Biochemist: The target is the flagellar hook protein FlgE from Methylophaga.

Target sequence: MSSISALQSAYQGIQNGVQRASQNSAELTKAAANGGDIISPSVALKQAELQVAVSARALEVTNDTLGTILDITV

Starting binder: SIIEILIELAKKLPKKEIKKAKKLKKKLIEYLEVNITVKKAQLKDLEEALKSGNPNPKKVIKIAIKFIKEAMKLLKNVLKIISSLPSPSSSPSS

Computed backbone of the complex, before any changes:
């Protein structure tokens, strides 16, 4: 796998996690405003945040690796 | 040395793939900015719910505000990280 492909995968992981966070924060807002249960969307929001954080860390590691690494070559 | 040869090969990555990665970075920055704005709107809706006769207890609404504020802080931090990263293959040192 090339370093560019790994970088693209990390960006996609962040984008997916942000999309999940957006969906769950919208559900949380509706539930809180309308008298619904906030627990399920709160948990899902925190899980999406974890995915974003892990993917952002993977992005940092992958980006740093491009200049000095053996695993980006054939 | 082998390491120096591998670094030189990595610098010759296809320009198409580098351009694709730069487009994804730019799109992700814009997406993060939009999502931060959406969370600000969600916070405004919840603050208005605190002022009205909302069916949920005010404590529940304040918990939701806290979680959305924490999510927004994470997105702002991620935006800073992404915006500060050098381009792959074209890092400032090479």
């Amino acid at each position: 796998m090339s370093s560019i492909s790994a970088l693209q995968s990390a960006y996609q992981g962040i984008q997916n996690g942000v999309q999940r966070a957006s969906q769950n924060s919208a559900e949380l807002t509706k539930a809180a405003a309308n008298g619904g249960d906030i627990i399920s969307p709160s948990v899902a929001l925190k899980q999406a945040e974890l995915q974003v954080a892990v993917s952002a860390r993977a992005l940092e590691v992958t980006n740093d690796t491009l200049g000095t690494i053996l695993d980006i070559t054939v | 040395s082998i390491i120096e040869i591998l670094i030189e090969l990595a610098k010759k990555l296809p320009k198409k793939e580098i351009k694709k990665a730069k487009k994804l970075k730019k799109k992700l920055i814009e997406y993060l900015e939009v999502n931060i704005t959406v969370k600000k709107a969600q916070l405004k809706d919840l603050e208005e719910a605190l002022k009205s006769g909302n069916p949920n207890p005010k404590k529940v609404i304040k918990i939701a505000i806290k979680f959305i504020k924490e999510a927004m802080k994470l997105l702002k931090n991620v935006l800073k990280i992404i915006s500060s990263l050098p381009s792959p293959s074209s890092s400032p040192s090479s």

Structural biologist: All the structures and binding effects we discuss are predicted, not measured.

Biochemist: The first round mutates the binder with K20->Y, A64->L and L85->Q. Is that a predicted improvement?

Structural biologist: No, a large step backward, with no reliable complex predicted. Originally, binder K20 grazes target Q8, A64 sits against target L28, and L85 covers target L59 and N63. Crowding at 64 or lost hydrophobic contact at 85 could be responsible. The starting design remains the running best.

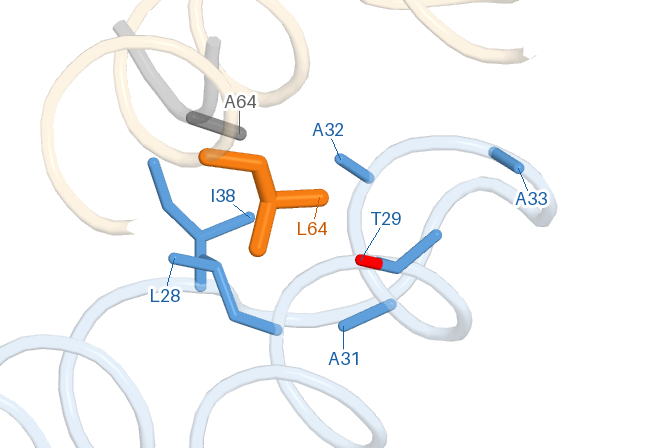
A64->L, overlaid on the earlier pose near target L28, A32 and I38, with the old side chain gray, the new orange and target residues blue. The close-ups each come from a single predicted structure, whose polar contacts are dashed; the discussion ignores those that don't recur across predictions.

Biochemist: Imagine V60->K with S87->L. How would affinity compare?

Structural biologist: Predicted affinity is higher, so both carry forward. Binder V60 touches only target I38; lysine keeps that contact and reaches the backbone of the target's G35 and G36 loop with hydrogen bonds. Binder L87 finds target Y11, where serine had no partner. Either gain may outweigh the hydrogen bonds lost by binder N54 and N56.

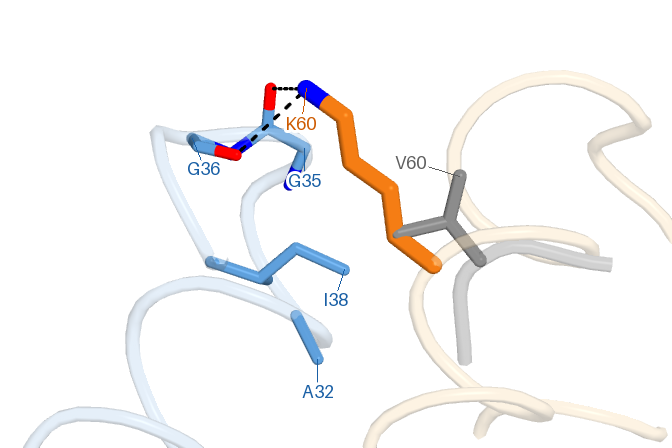
V60->K beside target G35, G36 and I38.

Biochemist: Are I3->V and L9->V beneficial, detrimental or neutral?

Structural biologist: Neutral in the prediction, and not kept. Both lie in the binder's first helix, without lasting target contact before or after.

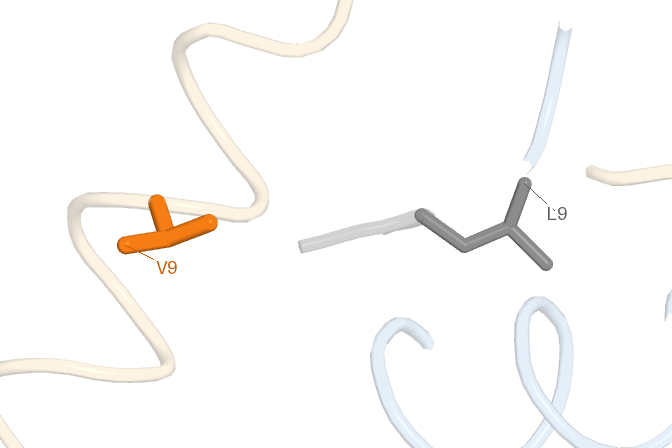
L9->V, with the old binder overlaid on the new pose and no target residue near enough to show.

Biochemist: With L28->F, A64->K and V78->M, is the complex more or less stable?

Structural biologist: Predicted to be far less stable, with no convincing arrangement, so they are dropped. Binder L28 lies against target Y11, I14 and Q15, A64 against target L28, and V78 against target V52 and A56. All three grow, which suggests crowding without identifying a culprit.

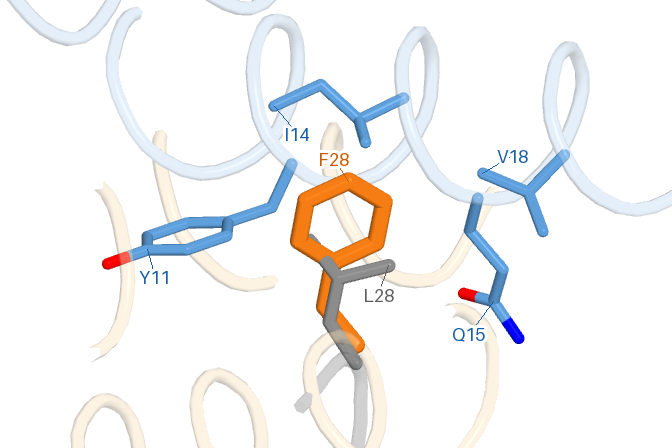
L28->F, overlaid on the earlier pose near target Y11, I14, Q15 and V18.

Biochemist: Is the binder worse after A10->G, L24->M and L28->T?

Structural biologist: No, it is predicted to bind better and becomes the running best. Binder M24 keeps leucine's contacts with target Q8 and Y11, adds Q12, and hydrogen-bonds to Q15 through its backbone. Binder T28 retains its neighbors and also hydrogen-bonds to target Q15, so a small polar side chain seems to suit this partly polar patch. Binder position 10 stays off the interface.

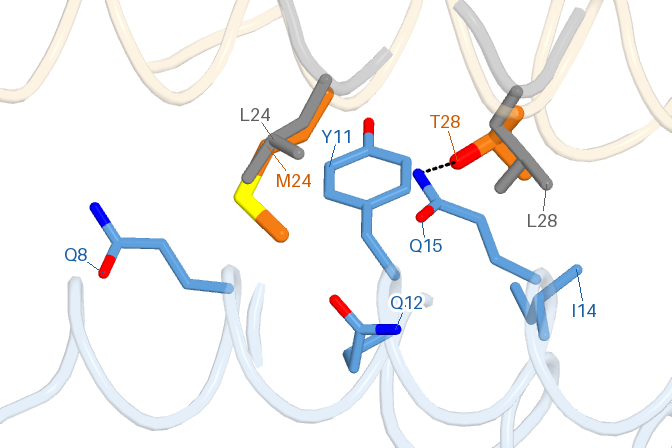
L28->T and L24->M beside target Q8, Y11, Q12, I14 and Q15.

Biochemist: Do L32->I, L87->Q and S91->N improve on the running best?

Structural biologist: No, they are predicted to be on par and are set aside. Binder L32 rests on target V18, whereas isoleucine only brushes V18 and I14. Binder position 87 loses what is by now a faint touch on target Y11, and 91 has no partner either way.

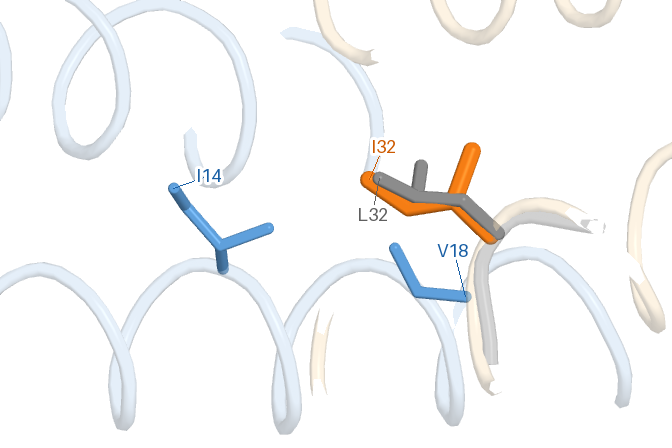
L32->I beside target I14 and V18.

Biochemist: How would affinity compare with Q42->L, V78->L and I82->F?

Structural biologist: Predicted affinity is lower, so none stays. Binder L42 lies along target S25, A26 and T29 but cannot make glutamine's hydrogen bond to S25. Binder L78 meets target V52 and A56 more loosely than valine, while F82 keeps target I14 and L59. The binder also shifts, perhaps to accommodate the bulk, and its Y31 loses target Q19.

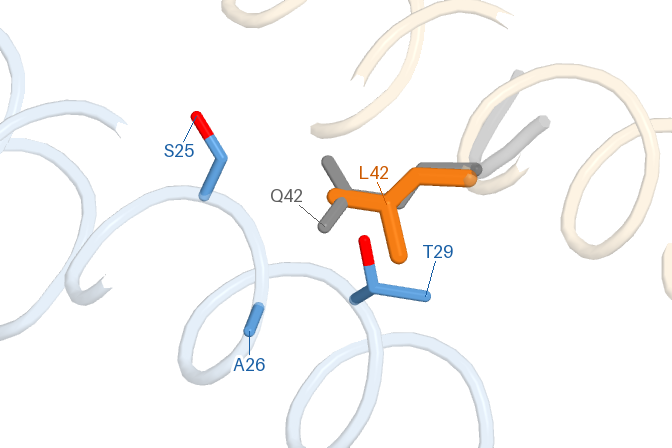
Q42->L beside target S25, A26 and T29.

Biochemist: Which label fits A21->L, P57->R and P86->K?

Structural biologist: Beneficial, as predicted, giving a new running best. Binder A21 hardly reaches the target; leucine fills in against its I4, L7, Q8 and Y11, a largely hydrophobic patch. Both binder prolines make only slight contact, whereas R57 hydrogen-bonds to the backbone of target A33, and K86 uses its own backbone to bond with target N63. Any of these could contribute.

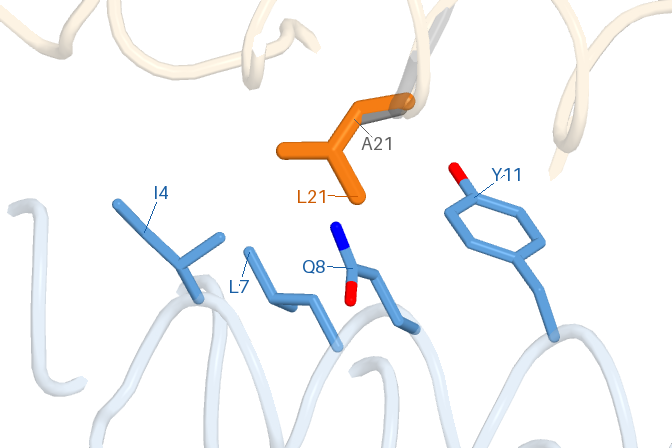
A21->L beside target I4, L7, Q8 and Y11.

Biochemist: Would N35->Q and I82->V make the complex more or less stable?

Structural biologist: About equally stable in the model, so the running best stands. Binder position 35 trades a hydrogen bond to the backbone of target V18 for one to S22, so either amide seems to serve. The shorter binder V82 loosens contact with target I14 and L59 at little apparent cost.

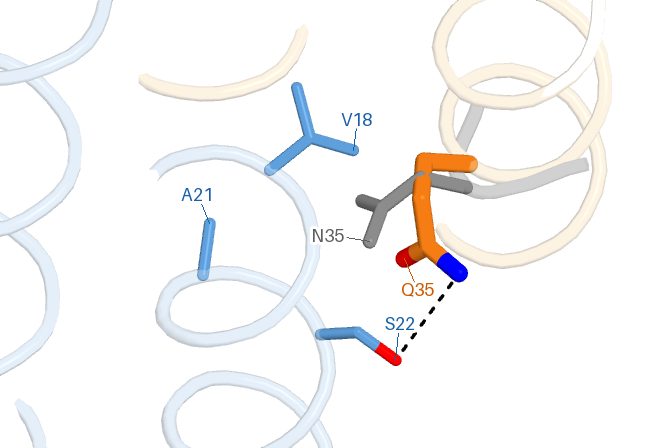
N35->Q beside target V18, A21 and S22.

Biochemist: Is it a worse binder with E8->Q and R57->F?

Structural biologist: No, predicted binding is about the same, and neither is kept. Binder position 8 stays clear of the target. Binder F57 gives up arginine's hydrogen bond but lies across target A33, N34 and G35, so surface contact may substitute for it.

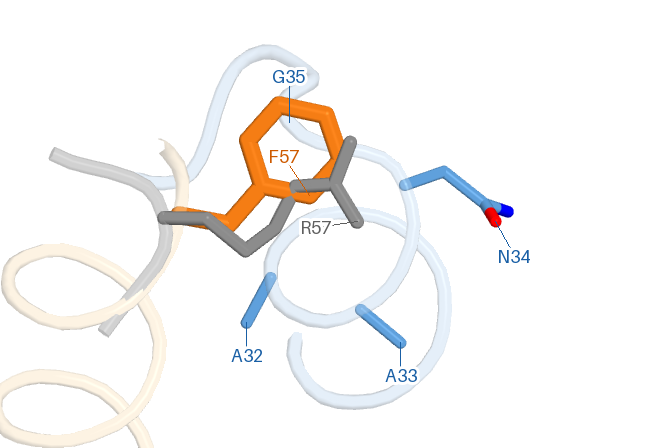
R57->F beside target A33, N34 and G35.

Biochemist: Is the variant with L13->A and M72->I an improvement?

Structural biologist: No, it is computed to be on par and is not adopted. Binder L13 loses its contacts with target I4 and L66, suggesting they are dispensable. Binder position 72 has no steady partner in either form.

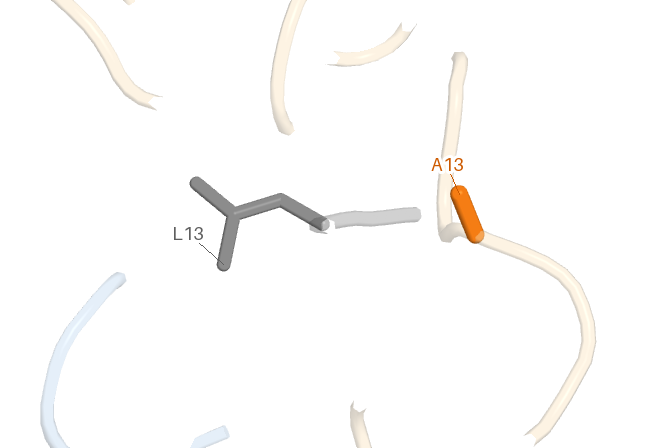
L13->A, with the old binder overlaid on the new pose and no target residue within drawing range.

Biochemist: Suppose we add L21->F, L46->K and L87->W. What happens to affinity?

Structural biologist: Predicted affinity is far lower, with no trustworthy complex, and all are discarded. In the running best, binder L21 nestles among target I4, L7, Q8 and Y11, L46 touches target T29, and L87 skims target Y11 and N63. The large rings may not fit, though the new charge cannot be excluded as a cause.

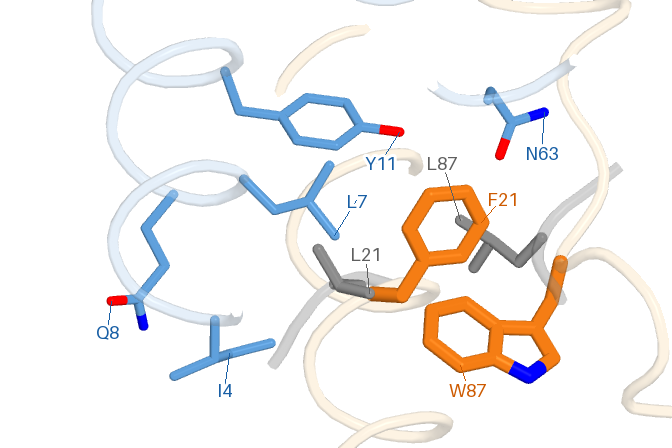
L21->F and L87->W near target I4, L7, Q8, Y11 and N63.

Biochemist: Beneficial, detrimental or neutral for K60->A, E70->N and L87->V?

Structural biologist: Predicted neutral, leaving the running best unchanged. Binder A60 keeps target I38 but loses the loop hydrogen bonds, N70 loses the salt bridge to target K46, and V87 loses its light contacts. Binder R57 gains backbone hydrogen bonds to target A31 and A32, which may compensate.

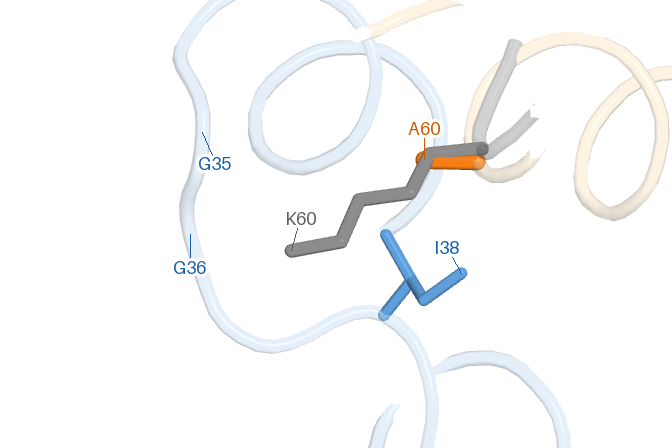
K60->A beside target G35, G36 and I38.

Biochemist: How stable is the complex with K27->A, A71->M and I81->E?

Structural biologist: Less stable in the prediction, so they go no further. Binder A27 largely withdraws from target Q15, while M71 adds target A21 to alanine's L45 and E49 contacts. Binder I81 leans on target E60; glutamate there brings two negative charges together. Binder E70 also nears target E49, so repulsion is a plausible cause.

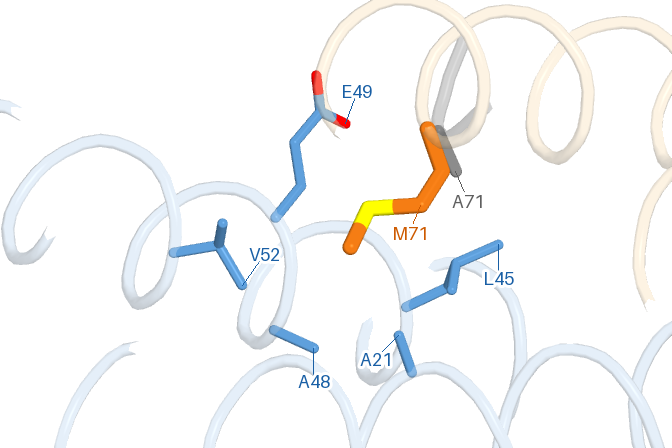
A71->M beside target A21, L45, E49 and V52.

Biochemist: Do L9->S, E17->K and L46->G make it a worse binder?

Structural biologist: No, it is expected to bind about the same, and they are left out. Binder S9 gains only glancing contact with target I69 and T73, and position 17 touches target I4 with either charge. Binder G46 loses target T29, apparently a minor contact.

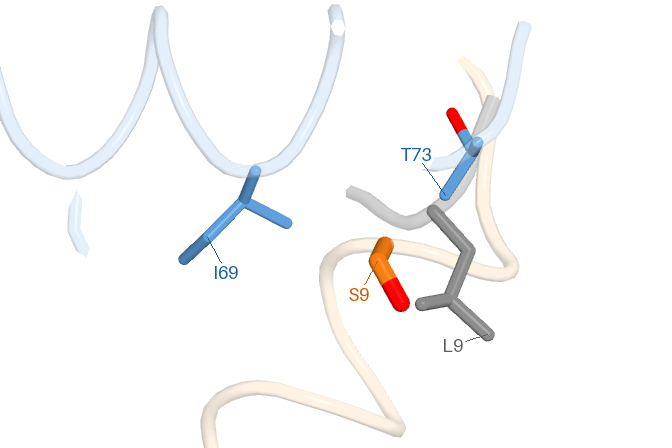
L9->S near target I69 and T73, with the old binder overlaid on the new pose.

Biochemist: Are K27->L, I61->W and F67->N an improvement?

Structural biologist: No, a predicted step backward, and not retained. Binder L27 still meets target Q15, and W61 adds a backbone hydrogen bond to target A32, which isoleucine only touches. Binder N67 hydrogen-bonds to target S42 but forfeits phenylalanine's broad contact with S42 and K46. That loss may outweigh the new bonds, though no variant isolates it.

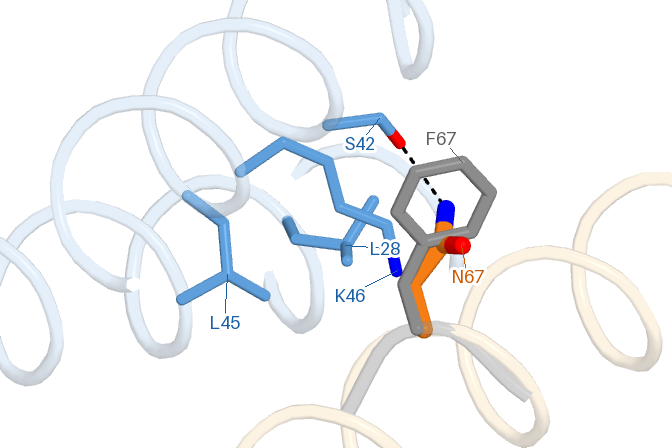
F67->N beside target L28, S42, L45 and K46.

Biochemist: Which design is best overall?

Structural biologist: The one from round eight, carrying A10->G, A21->L, L24->M, L28->T, P57->R, V60->K, P86->K and S87->L. It is predicted to bind far better than the start, with a confidently modelled interface.

Final binder: SIIEILIELGKKLPKKEIKKLKKMKKKTIEYLEVNITVKKAQLKDLEEALKSGNPNRKKKIKIAIKFIKEAMKLLKNVLKIISSLKLPSSSPSS

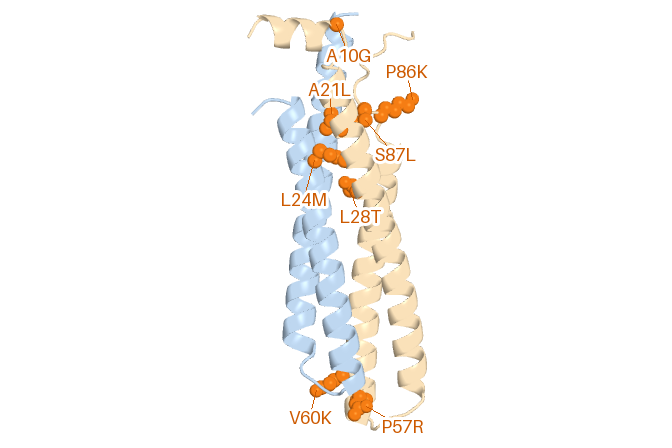
The whole final complex, with the target pale blue, the binder pale orange and side chains changed from the start as orange spheres.

Biochemist: What does this target want from a binder?

Structural biologist: The predictions favor two helices carrying closely fitted side chains, though the mutations come in groups, so individual preferences are inferences. Along the binder's second helix, they favor leucine at 21 and methionine at 24 around target Y11, threonine at 28 for target Q15, and hydrogen-bonding residues at 31, 35, 39 and 42 for target Q19, S22, S25 and nearby backbone.

Along the binder's third helix, they favor alanine at 64 against target L28, phenylalanine at 67 across target S42 and K46, and compact hydrophobic residues at 71, 78 and 82. Long side chains at binder 57 and 60 can reach the backbone around target G35, although neither arginine nor lysine appears essential.

They disfavor extra bulk at binder 64 and 78, aromatic rings at 21 and 28, and negative charge at 81 facing target E60. New hydrogen bonds alone do not ensure better predicted binding.